Engineer: The target is an oligoketide cyclase/lipid transport protein from Candidatus Kinetoplastibacterium, possibly a single domain of it.

Target sequence: MHKIYKSTILPYSANQMFDLVANIDKYQEFMPWCGGSKIEYHDDIQTKASIIMIIYGISNSFTTLNRYKYPNKIDIELVDGPFSYLSGGWTFTEKMKDSCVVEFELEYSFSSKLLSMVISPVFSHIANSFICKFQERANHIYGKKD

Our starting minibinder, 66 residues long: DDDLDIELDEEDFEALERFAKNAKKALEEFEEEGAEDMDEDEREFVAVLRRVYRRVERRLRRRRAQ

This is the structural model for those sequences.
Amino acid sequence: MHKIYKSTILPYSANQMFDLVANIDKYQEFMPWCGGSKIEYHDDIQTKASIIMIIYGISNSFTTLNRYKYPNKIDIELVDGPFSYLSGGWTFTEKMKDSCVVEFELEYSFSSKLLSMVISPVFSHIANSFICKFQERANHIYGKKD
Amino acid sequence: DDDLDIELDEEDFEALERFAKNAKKALEEFEEEGAEDMDEDEREFVAVLRRVYRRVERRLRRRRAQ
């Protein structure tokens, strides 16, 4: 079993950060591990999406159901993929008018011994960088000046 | 745990070959930058990648030697 928890304060509103994390269609634009995505369905309270994960030439597809409490929470549940389990979520807590605390947590285990021994250690480091990748994306999208 | 001492099919070995090739290239690029220019998170990532790469390479060498 692997567990990830990260938290940081970012100079963007909870709405801004929620919108970036919820928009799975754009992950391929800035996540090096993302080989593609497909939205199976989407409404105001949830998204079912498939993501292609590519790590050093090893490719796997997985599907999640993400449930929303806009703009403060995204819960992630595994639907299908190379995991024996995957669960977690994002929390966005407004601190000031233009800042929020972003929290990410994830629990997972790969279903194959090969993926567990080879991919899981690398994935763990990648997943610990997710907030940083979203901060970089937010700087690009919301920050007009460097 | 030992050098990927599990049963692997041909598709698994093809995936390991791709992983080893790409990981080796990445590790060479990190060495060209030098450890002095990397922060602690980057150094930890490189260490993890190197350990996994060595494990994969040992398994691939064992297959080639049979």

Where is the site?

Analyst: It combines the target's helical residues K113, L114, M117, V118, P121, V122, H125 and S129 with its strand residues I55 and I58 and loop residues Y56 and G57. The binder meets it with an N-terminal loop and two helices. All structures and outcomes here are model predictions, and experiments might show otherwise.

Engineer: The starting design is our reference, the best so far. Take L to M at position 8 and V to E at position 48. The binder's loop residue L8 rests on target L114, and its V48, in helix 2, on target P121 and H125.

Analyst: This variant is expected to be a much weaker binder, with no reliable placement on the target. Burying a charge against proline could be costly, though either substitution may be responsible.

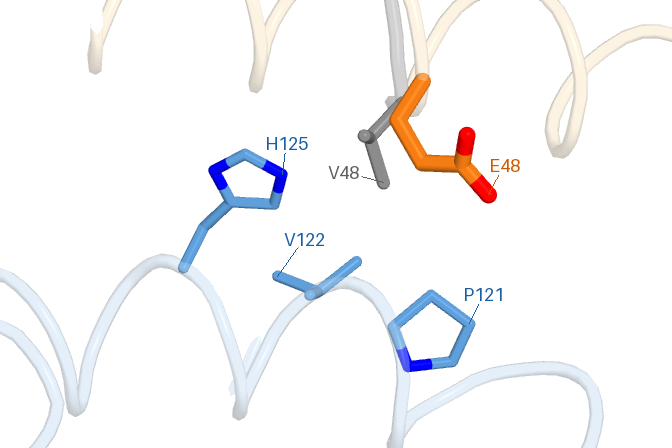
V to E at position 48, overlaid on the reference pose near target P121, V122 and H125, with the old side chain gray, the new one orange and target residues blue. Only one of the repeated predictions is pictured each time, with dashes for its possible hydrogen bonds; the text goes by what most predictions agree on, which may be fewer bonds.

Engineer: What about D to L at position 1 and A to Y at position 23? D1 grazes target M117, and A23, in helix 1, grazes target Y56.

Analyst: The pair is predicted to be very harmful, leaving the binding arrangement uncertain. A tyrosine ring may not fit where alanine sits, but that is an inference.

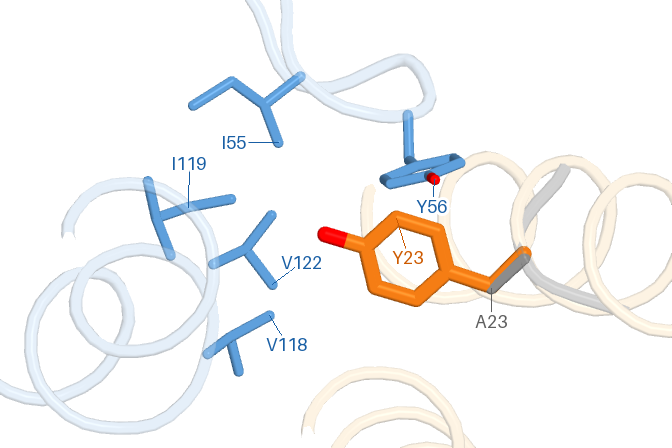
A to Y at position 23, overlaid on the reference pose near target I55, Y56 and V122.

Engineer: Next is R to T at position 18 with F to S at position 19, in helix 1. R18 hydrogen-bonds to the target's G57 backbone. F19 lies against target Y56, I58, V118 and I119, and shares a backbone hydrogen bond with Y56.

Analyst: Expect a far weaker binder, with no dependable docking. Serine cannot fill a phenyl ring's hydrophobic space, and threonine lacks arginine's reach, so both could contribute.

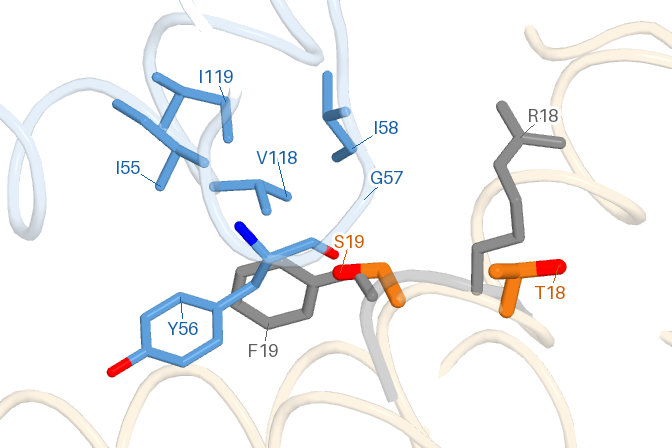
F to S at position 19 and R to T at position 18, overlaid on the reference pose near target Y56, G57, I58 and V118.

Engineer: And R to Q at position 18 with R to E at position 55? These arginines hydrogen-bond to the target backbone, at G57 and M117 respectively.

Analyst: Together they are predicted to be severely harmful, and no clear complex emerges. Backbone carbonyls need donors: glutamine is a shorter one, and glutamate offers none. Net charge also shifts.

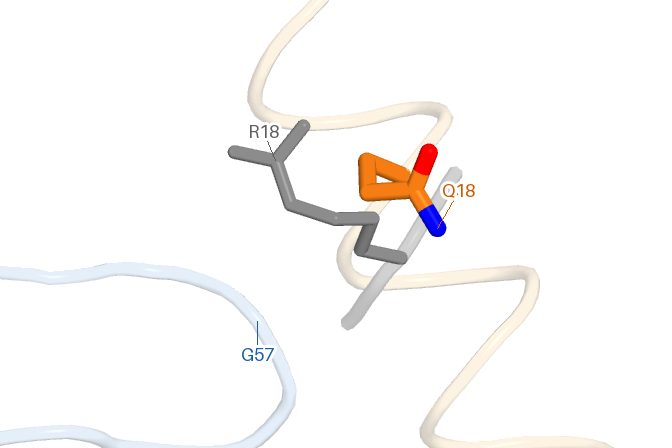
R to Q at position 18, with target G57.

Engineer: Consider F to L at position 45 and R to A at position 55, both in helix 2. F45 touches target Y56, V122 and H125, while R55 holds the target's M117 backbone.

Analyst: A much weaker binder is expected. L45 retains only H125, and A55 has no lasting contact. Binder V48 gains target V122, but binder F19 loses its backbone bond to target Y56. Shortening both side chains may loosen the fit.

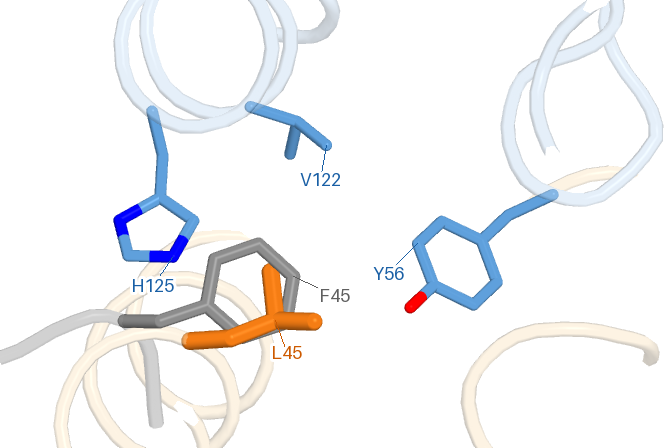
F to L at position 45, with target Y56, V122 and H125.

Engineer: How about F to Y at position 19 and V to F at position 52? F19 sits among target Y56, I58, V118 and I119, and V52, in helix 2, meets target V118 and P121.

Analyst: That is predicted to be very harmful, with no trustworthy placement. Both add bulk near target V118, so crowding is plausible, as is an unsatisfied buried hydroxyl.

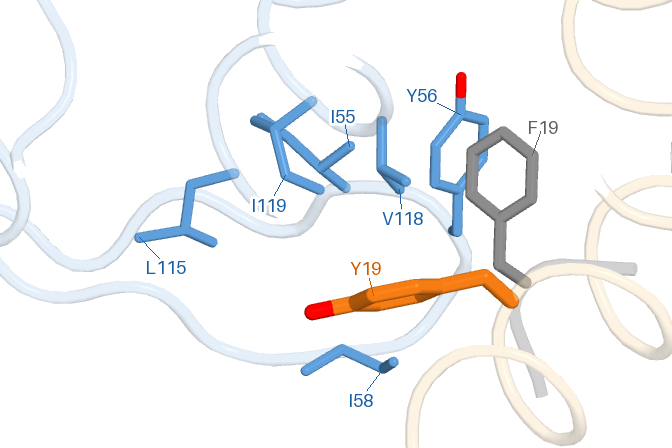
F to Y at position 19, with target Y56, I58, V118 and I119.

Engineer: Now I to F at position 6 and V to I at position 48. I6, in the loop, contacts target K113 and M117, and V48 contacts target P121 and H125.

Analyst: This variant is expected to be a stronger binder and becomes the reference, carrying both substitutions forward. F6 lies against target K113 and L114, I48 keeps P121, and binder R55 now also leans on target M117. Larger nonpolar side chains may cover the target helix better, although neither substitution can take sole credit.

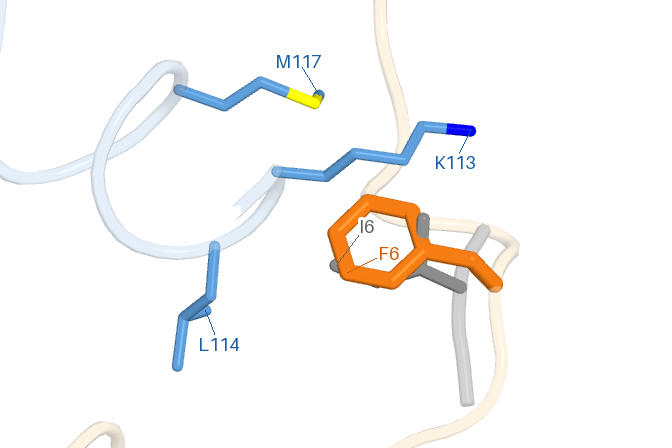
I to F at position 6, with target K113, L114 and M117.

Engineer: What of D to E at position 3 and D to N at position 41? D3 brushes target M117, and D41, in helix 2, brushes target H125.

Analyst: They are predicted to be very harmful. Both contacts stay marginal, while binder A26 loses touch with target Y56. That hardly explains so large a drop.

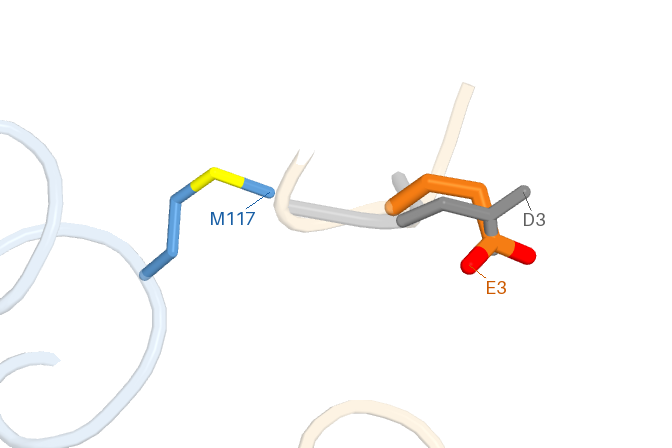
D to E at position 3, with target M117.

Engineer: Take L to Y at position 4 and R to V at position 18. L4 sits against target M117 and V118, and R18 bonds to the target's G57 backbone.

Analyst: The expectation is a far weaker binder that finds no settled position. Valine's side chain cannot make that hydrogen bond, and tyrosine may fit poorly in leucine's place.

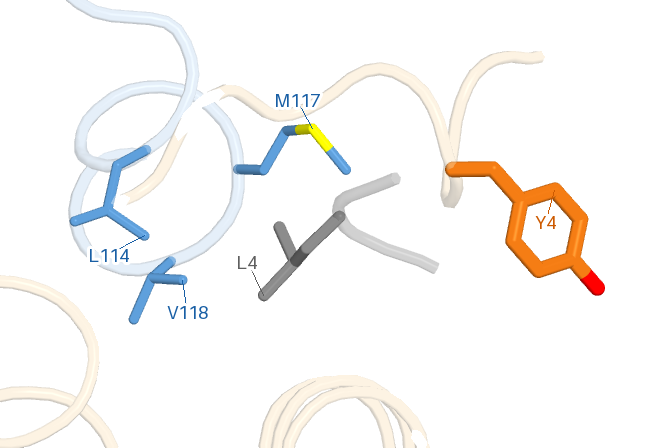
L to Y at position 4, overlaid on the reference pose near target L114, M117 and V118.

Engineer: Then F to Y at position 6 and R to V at position 55? F6 covers target K113 and L114. R55 lies along target M117 and bonds to its backbone.

Analyst: The combination is predicted to be strongly harmful. Y6 keeps its contacts and adds hydrogen bonds to the target's K113 and L114 backbone. However, V55 only skims target M117, and binder N22 loses its bond to the target's Y56 backbone. Those losses may outweigh the gains.

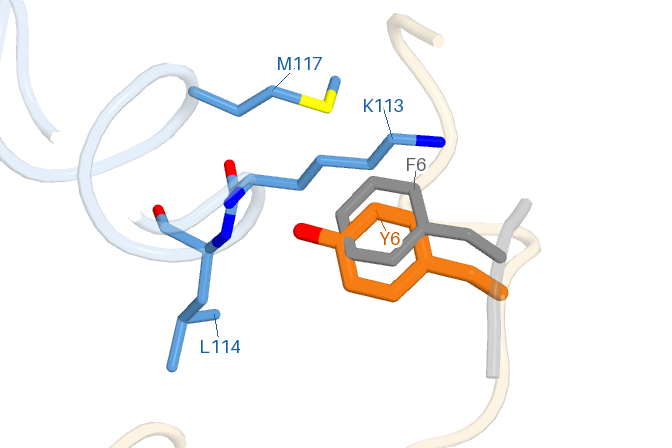
F to Y at position 6, with target K113, L114 and M117.

Engineer: Suppose we pair L to V at position 4 with D to N at position 41. L4 touches target M117 and V118, and D41 is at the fringe of target H125.

Analyst: It is expected to be a much weaker binder, with its placement unresolved. Valine may be too short to cover that hydrophobic patch, though its effect is not isolated.

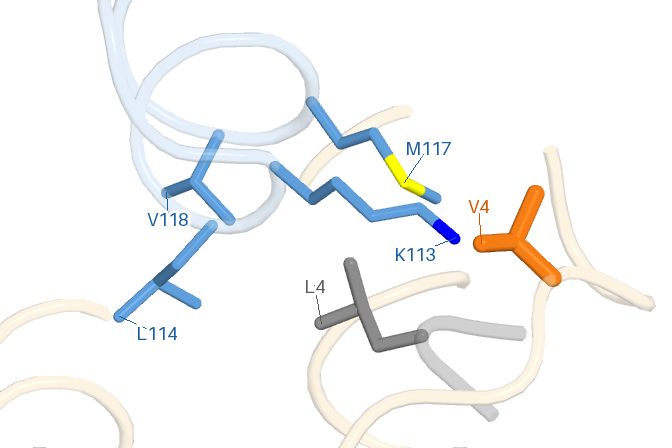
L to V at position 4, overlaid on the reference pose near target L114, M117 and V118.

Engineer: And D to N at position 41 with F to L at position 45? D41 skims target H125, while F45 spans target Y56, V122 and H125.

Analyst: This pairing is predicted to be helpful, and both substitutions enter the new reference. N41 hydrogen-bonds to target H125 and S129, and its backbone also bonds to H125. L45 keeps only H125, while binder I48 gains target V122. Each substitution fares badly with other partners, so they may cooperate, with the smaller leucine letting asparagine approach.

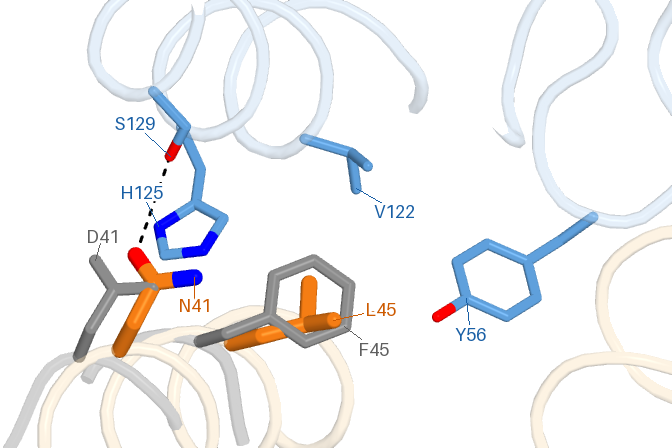
F to L at position 45 and D to N at position 41, with target Y56, V122, H125 and S129.

Engineer: Next, I to M at position 48 and R to E at position 51, in helix 2. I48 contacts target P121, V122 and H125, and R51 just reaches P121.

Analyst: A far weaker binder is expected, without a convincing bound arrangement. Flexible methionine may fit less snugly than isoleucine, or the charge reversal may be at fault.

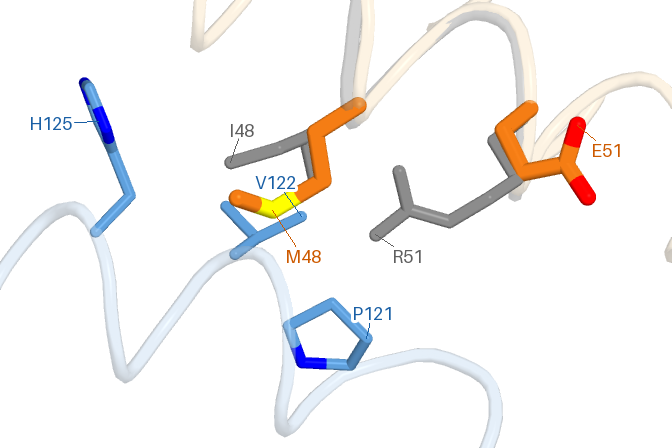
I to M at position 48 and R to E at position 51, overlaid on the reference pose near target P121, V122 and H125.

Engineer: What about D to E at positions 2 and 12? D2 grazes target M117, and D12, in helix 1, rests against target L114.

Analyst: These are predicted to be very harmful. Both glutamates keep those contacts, but binder R55 no longer lies along target M117. The contacts leave the size of the effect unexplained.

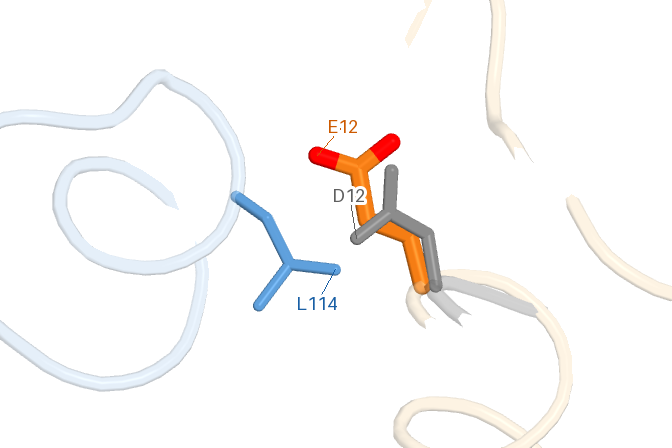
D to E at position 12, with target L114.

Engineer: Consider L to F at position 4 and A to E at position 23. L4 meets target M117 and V118, and A23 brushes target Y56.

Analyst: The variant is expected to be a much weaker binder, with no reliable docking. Position 4 may need leucine's shape and position 23 something small, but paired changes cannot establish either.

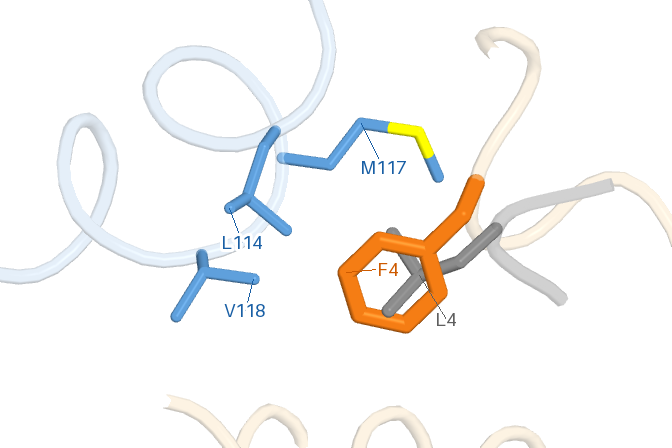
L to F at position 4, overlaid on the reference pose near target L114, M117 and V118.

Engineer: How about I to L at position 48 and V to A at position 52? I48 covers target P121, V122 and H125, and V52 covers target V118 and P121.

Analyst: They are predicted to be severely harmful, and the complex becomes uncertain. Leucine moves the branch point and alanine removes bulk, possibly opening gaps around target P121.

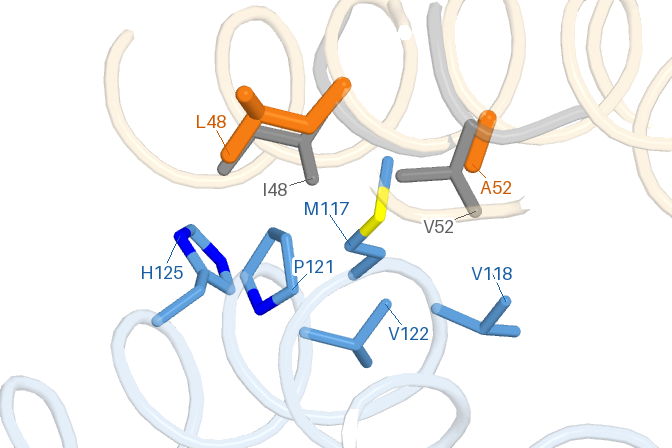
V to A at position 52 and I to L at position 48, overlaid on the reference pose near target V118, P121 and V122.

Engineer: Take D to E at position 2 and E to R at position 33. D2 skims target M117, and E33, in helix 1, has no persistent target contact.

Analyst: This is expected to be a stronger binder, so it becomes the reference with both substitutions. E2 still only skims M117, and R33 makes no lasting contact. The interface offers no explanation, though reducing the binder's negative charge might matter.

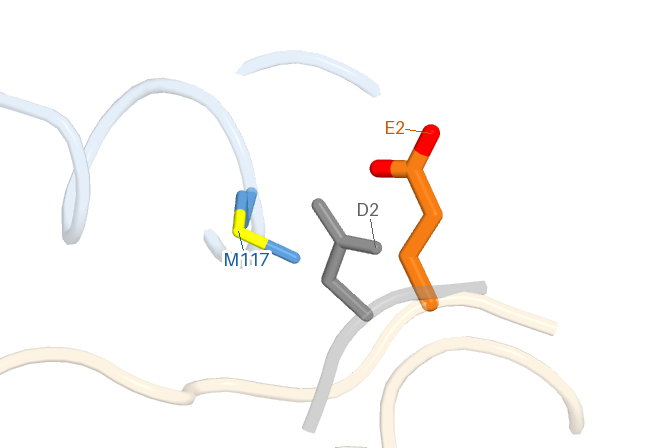
D to E at position 2, with target M117.

Engineer: Which design is best overall?

Analyst: That last variant, which differs from the start by E2, F6, R33, N41, L45 and I48. It is expected to be a far stronger binder than the starting design, with a confidently modelled interface.

Final sequence: DEDLDFELDEEDFEALERFAKNAKKALEEFEERGAEDMDENERELVAILRRVYRRVERRLRRRRAQ

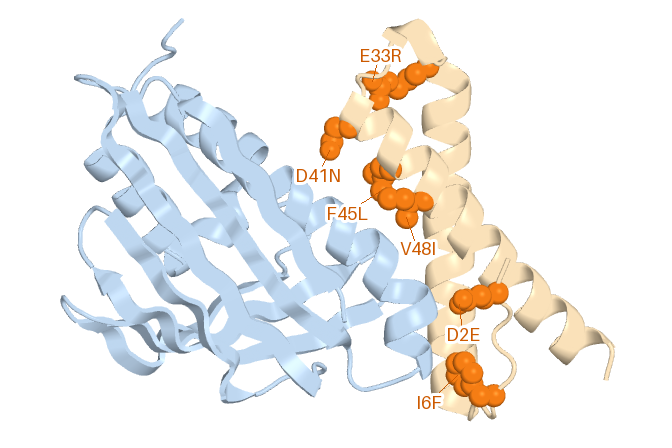
The final complex, with the target pale blue, the binder pale orange and side chains that differ from the start as orange spheres.

Engineer: So what does this target want from a binder?

Analyst: The predictions favor closely fitted nonpolar side chains along the target helix. Binder L4 and F6 cover the target's K113 to V118 stretch, and binder I48, V52 and V56 cover its V118 to H125 stretch. Binder F19 bridges target Y56, I58 and V118, with binder L16 on target L114 and binder L49 on target Y56.

They also favor hydrogen-bond donors around that core: binder R18, N22 and R55 for the target backbone at G57, Y56 and M117, and binder N41, paired with L45, for target H125 and S129.

They disfavor replacing those arginines, reshaping binder L4, F19 or V52, enlarging binder A23, and putting glutamate, methionine or leucine at position 48. Since every substitution comes with a partner, these warnings are firmer for the combinations than for any single position.